# Shaping a nanobody against phosphopantetheine adenylyltransferase

An arginine on a helix of bacterial phosphopantetheine adenylyltransferase, an enzyme of coenzyme A synthesis, is the landmark of this binding site. Beside it lie a nonpolar patch and a strand with backbone groups available for hydrogen bonding. The binder is a nanobody of 125 residues. All structures and binding effects described here are predicted by computation, and none has been measured.

Target sequence: MSASPLRCEVARLRRTRRASRRAIYPGSFDPVTYGHIDVIERAAHVFDEVIVAVANNIQKKPLFDTRERVAMLLESTKSIKGIRIDVFDGLVIDFAHKNNANVLIRGLRMVSDFEYEFQMALTNRRLAEDIETVFLMPSEGYSFLSSTLIKEAVSLGADVSSFVPEDVAKRLKKRLSSRRRQGA

Starting nanobody: QVQLQESGGGLVQAGGSLRLSCAASGRTSSLLVMGWFRQAPGKEREFVATIELYNDKTYYTDSVKGRFTISRDNAKNTVYLQMNSLKPDDTAVYYCAASNSTRRINTRPSDYNYWGQGTQVTVSS

Predicted structure:
Amino acid sequence: MSASPLRCEVARLRRTRRASRRAIYPGSFDPVTYGHIDVIERAAHVFDEVIVAVANNIQKKPLFDTRERVAMLLESTKSIKGIRIDVFDGLVIDFAHKNNANVLIRGLRMVSDFEYEFQMALTNRRLAEDIETVFLMPSEGYSFLSSTLIKEAVSLGADVSSFVPEDVAKRLKKRLSSRRRQGA
Amino acid sequence: QVQLQESGGGLVQAGGSLRLSCAASGRTSSLLVMGWFRQAPGKEREFVATIELYNDKTYYTDSVKGRFTISRDNAKNTVYLQMNSLKPDDTAVYYCAASNSTRRINTRPSDYNYWGQGTQVTVSS
């Protein structure tokens, strides 16, 4: 007796799906926003493990240091299973190889992001053909969020509680109210 | 690219105290967690204490709660383990460990990617 062609194919596919699938979601997260959290949640449904990879060496001076950014991420994602938070230096493809991950996740918010992200994805593929970039879009309500816009809004006195978790909003107010007092 | 150096081990009588130090050097700004493990002869390396560098929260294995205190000096990238009311069962090689990765409460050796050489603590009766 042999299994039907369909039963053999299903059994083969189930065996392949048992392999762990690990993806990396790199970013500055300065700070984390609901847009980032939404991408992390979506990624956790697709992959067995998601490494939220916080860049340690950012070209521009970050508002929060690396450990502060990690603390906000941990608090913001405490209900999401299947993730861990790593800090990395250097090229993300090297970090991916070190962690046996062959997928890079990028969030796409708007069409204007596409050209930059497309160029980055092609560059990464040329540098490491075994690593694939996957784009995930946040829900429509978060598609306009950026850490830069949120920081500017708080500097001008806006309430950003609908865009970032409460812990993040408090940290933003504290850090940016100091800058306002100095007349910067 | 991170190096860990332990110090402060030695021989002490039961009921006594020791303070272990672990100095981190290299790319220490990437470190998220530091902690202490110990290994007695013939046993597996076991979790003792950990400190989360991003919020200063600490965690201890049950057998050392109330007797051991982990702390740090951020300016010197150094973590300490104050061990009071020592018992012969505390005899072990103590290892400092560090990680640039966290899943919340890193208590397993596999959660750590940098290790010191170990320092012997011997508690005599």

Residues are numbered sequentially along each chain, without an antibody numbering scheme. At the outset, the nanobody's CDR1 loop reaches the target's Asn56, Arg67, Val70, Val87 and Asp89. CDR2 lies against the helix running from Arg67 to Leu74, and CDR3 follows the strand from Arg84 to Val87. Each round changes the working design, the best one so far, and is compared with it.

## Round 1: Leu31 to Trp and Arg103 to Trp

With tryptophan replacing Leu31 in CDR1 and Arg103 in CDR3, predicted affinity is lower, and the starting design stays. Position 31 keeps its backbone hydrogen bond to the target's Arg67. Trp103 still rests on the target's Arg84 and removes the like-charge pairing there, but it gives up a salt bridge to Glu49. Either bulky ring could be responsible.

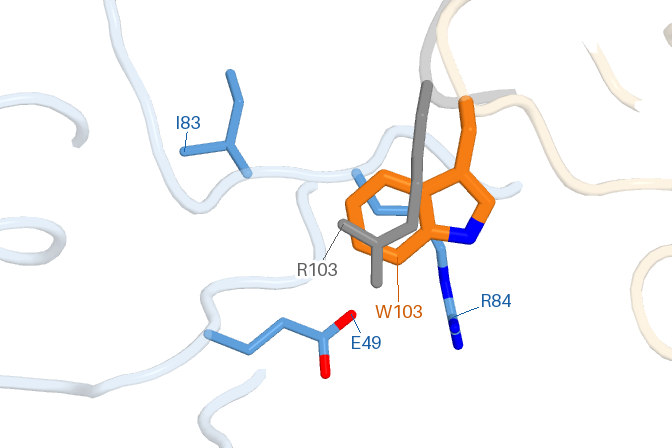
Arg103 to Trp near Glu49, Ile83 and Arg84, with the old side chain gray, the new one orange and target residues blue. The close-ups each come from a single predicted structure, whose polar contacts are dashed; the discussion ignores those that don't recur across predictions.

## Round 2: Arg27 to Tyr and Thr102 to Ile

Changing Arg27 to Tyr in CDR1 and Thr102 to Ile in CDR3 weakens the modelled interaction, so both are dropped. Arg27 forms a salt bridge with the target's Asp89, whereas neutral tyrosine only grazes Asn57 and Asp89. Ile102 preserves threonine's contact with target Leu74 and its backbone bond to Ile85, while the binder's Tyr54 loses touch with Val70. The missing charge pair is a plausible cause, though it is not tested alone.

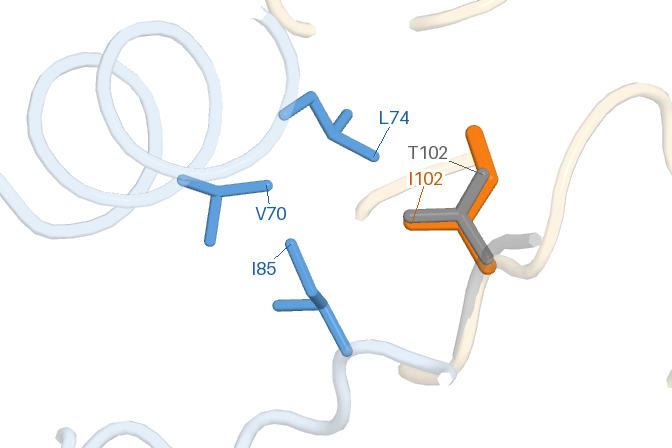
Thr102 to Ile beside the target's Val70, Leu74 and Ile85.

## Round 3: Tyr54 to Leu

Leucine in place of Tyr54 in CDR2 is predicted to destabilize the complex greatly and is rejected. The tyrosine spreads across the target's Arg67, Val70, Ala71 and Leu74. Leucine might seem suited to this largely nonpolar surface, but the variant cannot be placed reliably on the target, leaving no contacts to explain the loss.

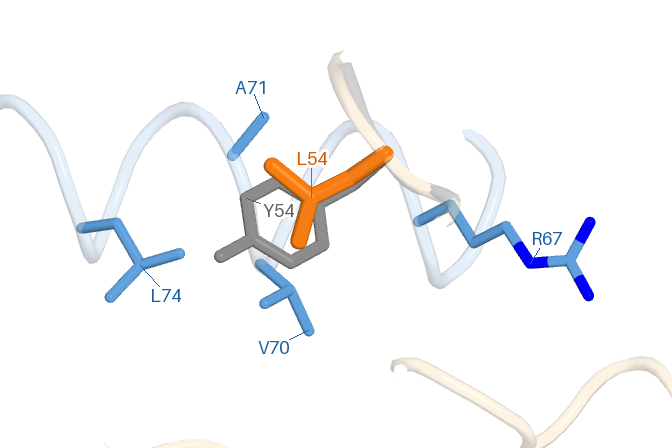
Tyr54 to Leu against the target's Arg67, Val70, Ala71 and Leu74.

## Round 4: Thr28 to Val, Ser30 to Asn and Leu32 to Ile

Three CDR1 changes, Thr28 to Val, Ser30 to Asn and Leu32 to Ile, raise predicted affinity and enter the working design. Asn30 keeps serine's contact with the target's Val87, and its longer amide side chain adds hydrogen bonds to Asn56 and Asp89. Ile32 covers target Val70 and Val87 as leucine does. Val28 loses a backbone bond to Arg67 and now only brushes it. The new polar contacts may explain the gain, but the credit belongs to the set.

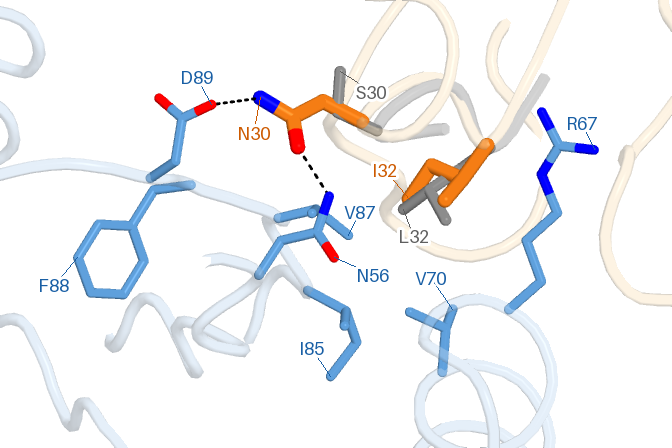
Leu32 to Ile and Ser30 to Asn among the target's Asn56, Arg67, Val70, Val87 and Asp89.

## Round 5: Arg103 to Gln

Replacing Arg103 with glutamine leaves predicted affinity about the same, and the working design keeps arginine. Arg103 pairs with the target's Glu49 but also sits near its positive Arg22 and Arg84. Glutamine sheds both attraction and repulsion while still lying against Arg84, which suggests that the charge effects roughly cancel.

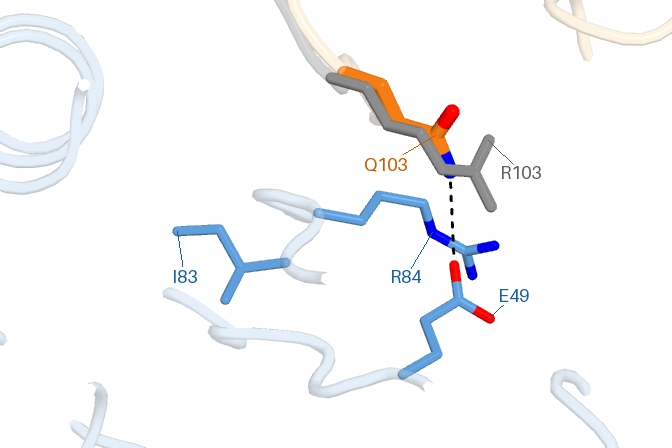
Arg103 to Gln near the target's Glu49, Ile83 and Arg84.

## Round 6: Asn30 to His

The change of Asn30 to His is inferior by the score and is discarded. Histidine still touches the target's Val87, but the hydrogen bonds to Asn56 and Asp89 disappear. Its ring can donate and accept such bonds, yet apparently cannot match the geometry of the amide here.

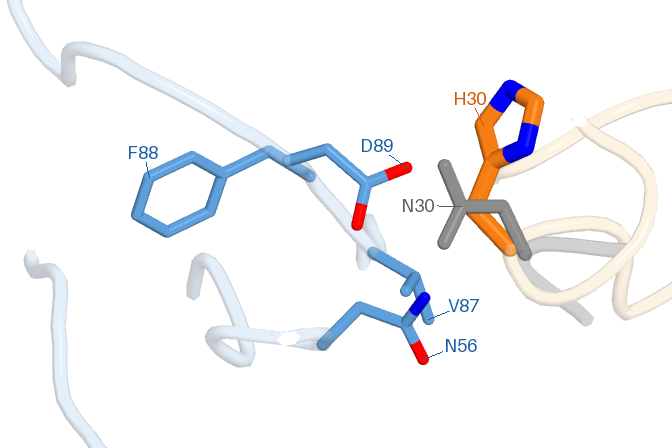
Asn30 to His beside the target's Asn56, Val87, Phe88 and Asp89.

## Round 7: Ser29 to Thr, Leu53 to Tyr and Arg104 to Lys

When Ser29 becomes Thr, Leu53 becomes Tyr and Arg104 becomes Lys, predicted affinity is much lower, and none is kept. In the working design, Ser29 hydrogen bonds to the target's Asn56 and Leu53 leans on Arg67. Arg104 lies along target Leu74 and Lys78 and bonds to the Leu74 backbone. With all three loops altered and no dependable model of the complex, the cause cannot be assigned.

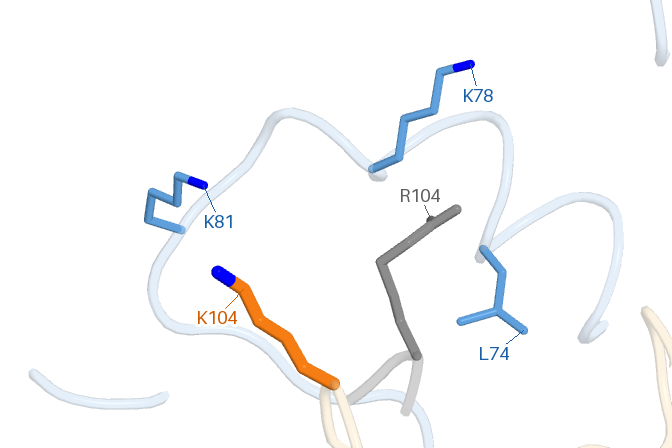
Arg104 to Lys near the target's Leu74, Lys78 and Lys81.

## Round 8: Tyr54 to Ala

Trimming Tyr54 to alanine leaves the modelled interaction essentially unchanged, so tyrosine remains. Alanine still meets the target's Arg67, Val70 and Ala71, although both it and the binder's Thr102 now miss Leu74. An aromatic ring is therefore dispensable in this design. Size alone cannot explain round 3; leucine's branched shape may fit poorly, though the contacts do not show this.

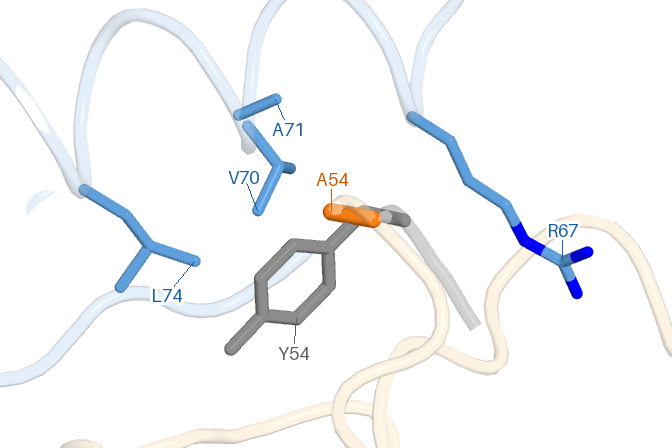
Tyr54 to Ala facing the target's Arg67, Val70, Ala71 and Leu74.

## Round 9: Leu31 to Ile

Isoleucine in place of Leu31 is predicted to stabilize the complex and is carried forward. Both residues make the same backbone hydrogen bond to the target's Arg67, so the contacts do not account for the gain. Branching next to the backbone restricts conformation, and isoleucine may help hold CDR1 in a suitable shape.

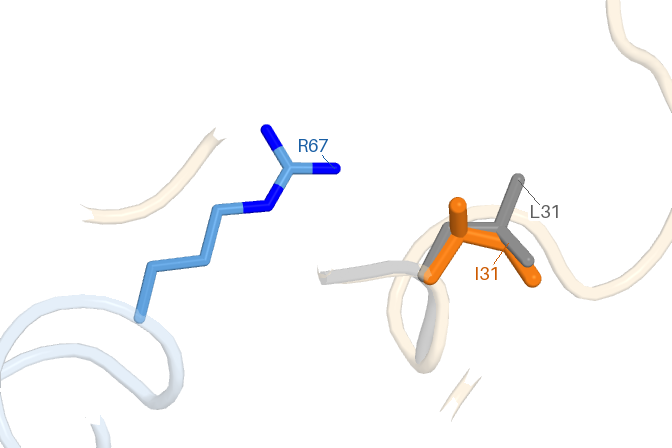
Leu31 to Ile next to the target's Arg67.

## Round 10: Arg103 to Ser

Shortening Arg103 to serine makes the modelled interaction weaker, and arginine is retained. Serine has no persistent contact with the target, and a hydrogen bond gained between the binder's framework Asn74 and target Arg67 does not make up the loss. Glutamine also lacks the salt bridge but is tolerated, so the likely difference is enough length to lie against the target's Arg84.

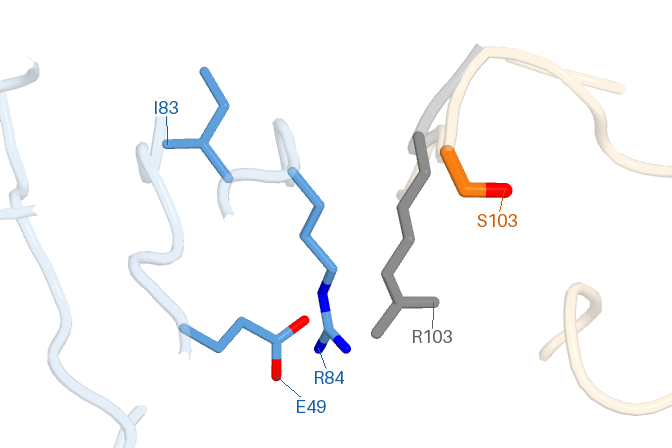
Arg103 to Ser near the target's Glu49, Ile83 and Arg84.

## Round 11: Arg104 to Val

Predicted affinity falls when Arg104 becomes valine, and the change is set aside. Arginine lies along the target's Leu74 and Lys78 and hydrogen bonds to the Leu74 backbone and to Thr77. Short, nonpolar valine makes none of these contacts. Elsewhere, the binder's Val28 gains a backbone bond to Arg67 and Thr102 shifts from Leu74 toward Ile85, while Ser101 loses its bond to Arg84 and Arg103 its salt bridge. Arg104 thus seems to help position the whole of CDR3.

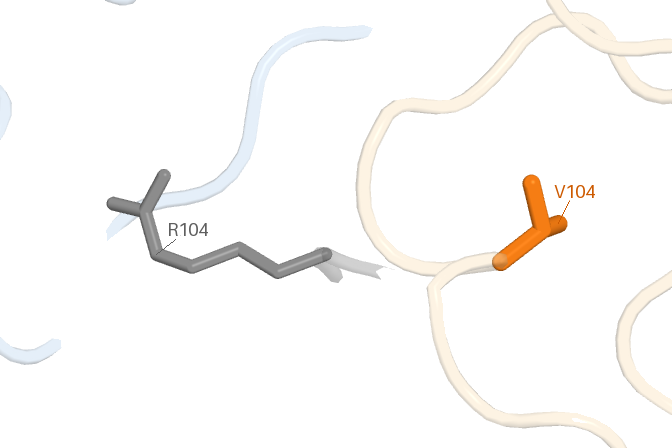
Arg104 to Val, with the old binder laid onto the new pose and no target residue close enough to draw.

## Round 12: Thr102 to Gly

Glycine in place of Thr102 is far inferior by the score and is not adopted. The backbone bond to the target's Ile85 survives, but the side-chain contact with Leu74 is gone. The binder's Arg104 also leaves Leu74, and Ser101 loses its bond to Arg84. Glycine probably both uncovers the nonpolar patch and loosens the loop.

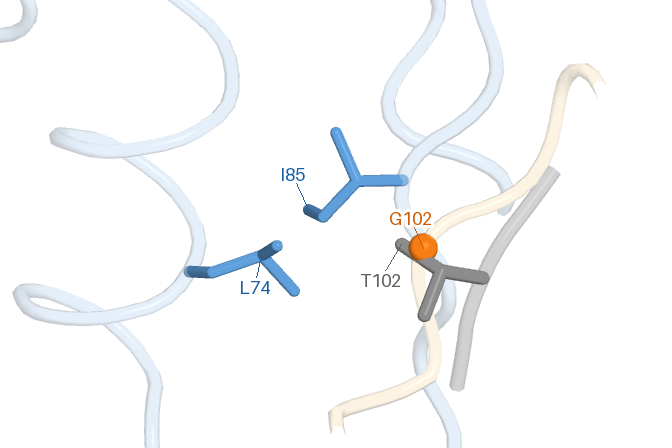
Thr102 to Gly beside the target's Leu74 and Ile85.

## Round 13: Ile31 to Gln, Ser101 to Val and Arg103 to Tyr

Together, Ile31 to Gln, Ser101 to Val and Arg103 to Tyr are predicted to destabilize the complex severely, and the working design stands. Valine lacks the hydroxyl of Ser101, which hydrogen bonds to the target's Arg84 and Asp86. Tyrosine cannot form the salt bridge to Glu49, and glutamine replaces the isoleucine favored in round 9. No trustworthy binding arrangement emerges, so these remain possible causes.

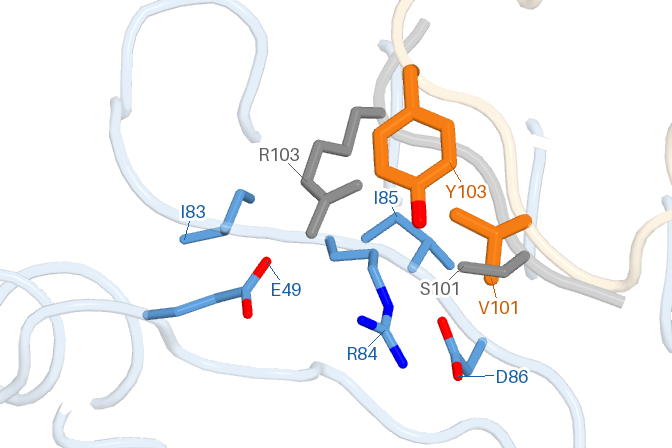
Arg103 to Tyr and Ser101 to Val, with the variant laid onto the earlier design's pose near the target's Glu49, Arg84, Ile85 and Asp86.

## Round 14: Asn30 to Gly, Tyr54 to Leu and Asn100 to Arg

The modelled interaction gets far weaker with Asn30 to Gly, Tyr54 to Leu and Asn100 to Arg, and all are abandoned. Glycine removes the amide that bonds to the target's Asn56 and Asp89. Arginine replaces a CDR3 residue that hydrogen bonds to the backbone of target Val87. The variant's placement is uncertain, and since Leu54 alone is damaging in round 3, little can be concluded about the other two changes.

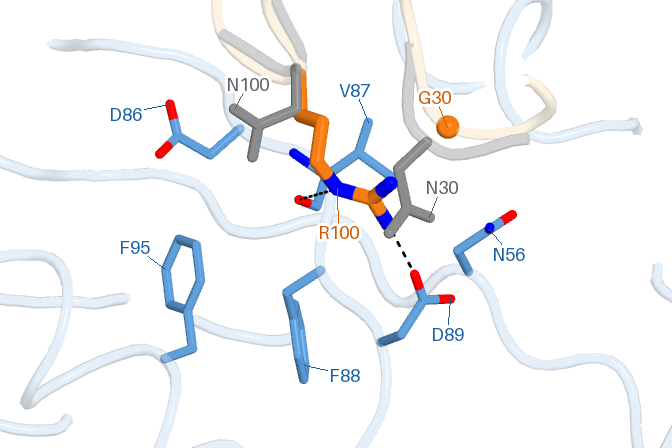
Asn100 to Arg and Asn30 to Gly near the target's Asn56, Asp86, Val87, Asp89 and Phe95.

## Round 15: Ile31 to Leu, Arg104 to Lys and Tyr114 to Val

Combining Ile31 to Leu, Arg104 to Lys and Tyr114 to Val gives lower predicted affinity, so the working design is unchanged. Leu31 keeps the backbone bond to the target's Arg67 but undoes the change from round 9. Lys104 preserves the charge yet holds none of arginine's contacts with target Leu74, Thr77 and Lys78, perhaps because it lacks the broad guanidinium group. Val114 in CDR3 loses only a glancing contact with target Lys98. Their separate effects are unresolved.

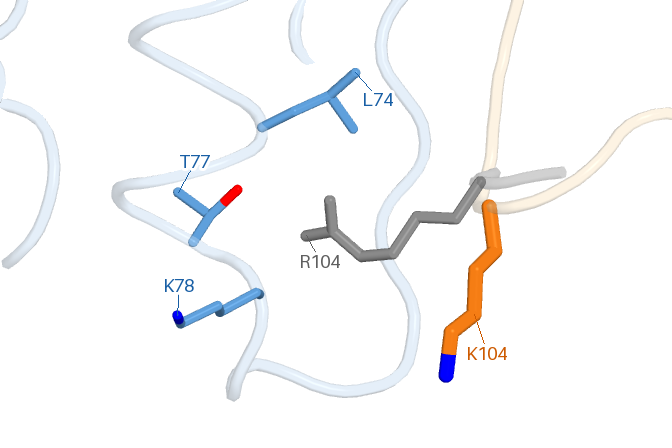
Arg104 to Lys near the target's Leu74, Thr77 and Lys78.

## Round 16: Leu53 to Pro

Proline at Leu53 in CDR2 lowers predicted affinity sharply and is rejected. Leucine rests against the target's Arg67, whose long side chain offers nonpolar surface. Proline has less reach and constrains the backbone, so it may distort the loop, although the variant's model is too uncertain to confirm this.

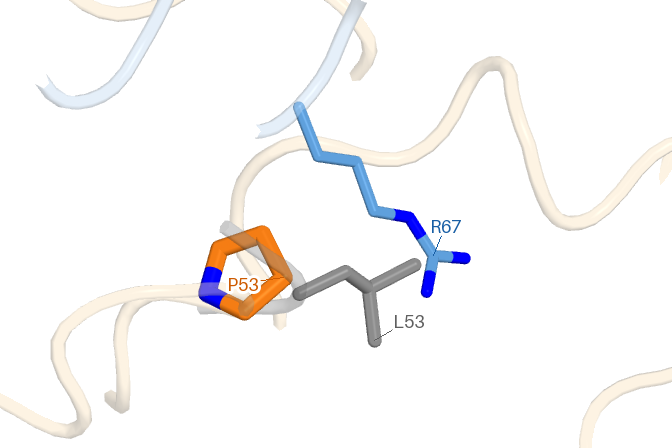
Leu53 to Pro next to the target's Arg67.

## Round 17: Glu52 to Ala and Tyr54 to Trp

With Glu52 to Ala and Tyr54 to Trp in CDR2, the modelled interaction gets stronger, and both changes are kept. Tryptophan meets the same target residues as tyrosine, Arg67, Val70, Ala71 and Leu74, and its larger ring may cover them more fully. Neither residue at position 52 makes lasting contact with the target, but removing a charge could affect the loop indirectly. Neither change can be credited alone.

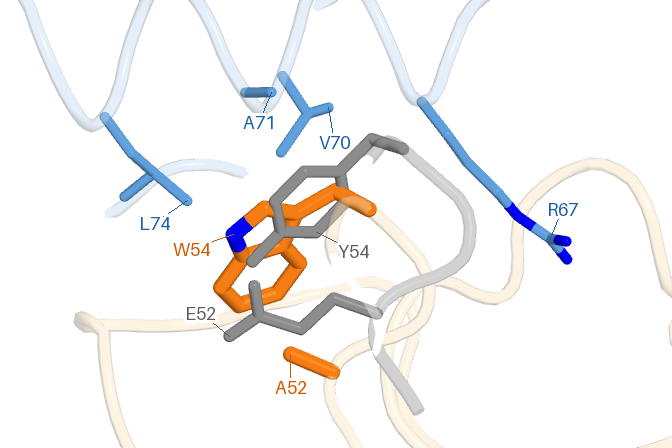
Tyr54 to Trp and Glu52 to Ala, with the target's Arg67, Val70, Ala71 and Leu74.

## The resulting design

The round 17 design is the best overall, far superior to the start by the score, and its interface is predicted with confidence. It carries Thr28 to Val, Ser30 to Asn, Leu31 to Ile, Leu32 to Ile, Glu52 to Ala and Tyr54 to Trp.

Final nanobody: QVQLQESGGGLVQAGGSLRLSCAASGRVSNIIVMGWFRQAPGKEREFVATIALWNDKTYYTDSVKGRFTISRDNAKNTVYLQMNSLKPDDTAVYYCAASNSTRRINTRPSDYNYWGQGTQVTVSS

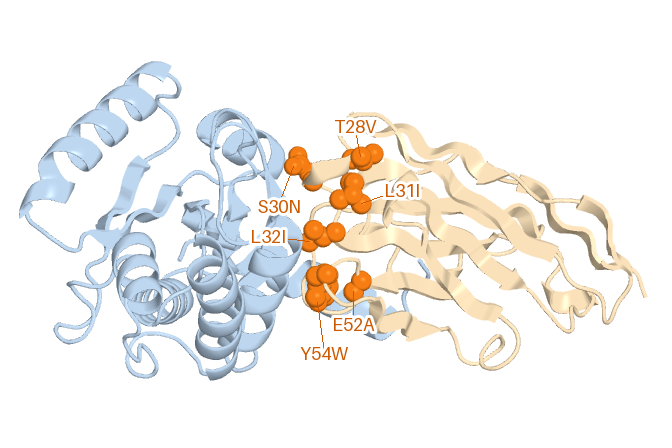
The final complex, with the target pale blue, the binder pale orange and side chains that differ from the start as orange spheres.

## What this target wants from a binder

In CDR1, the predictions favor an amide at position 30 to reach the target's Asn56 and Asp89, and isoleucine over leucine at 31. The preferred design also has a nonpolar residue at 32 over target Val70 and Val87, Ser29 bonded to Asn56 and Arg27 paired with Asp89, though none of these is tested alone.

In CDR2, they favor Leu53 against the target's Arg67, and Trp54 across the helix in combination with Ala52. Tyrosine and alanine at 54 are about equally acceptable.

In CDR3, the favored arrangement has Asn100 and Thr102 paired with the backbone of the target strand and Ser101 bonded to its Arg84 and Asp86. Position 102 appears to need a side chain, as threonine provides against target Leu74. Position 103 benefits from a long polar side chain, charged or neutral, along target Arg84. At 104, arginine is preferred for its reach to the target's Leu74 backbone and Lys78.

The single changes predicted to be most harmful are proline at 53, leucine at 54 and glycine at 102. The predictions also advise against histidine at 30, serine at 103 and valine at 104.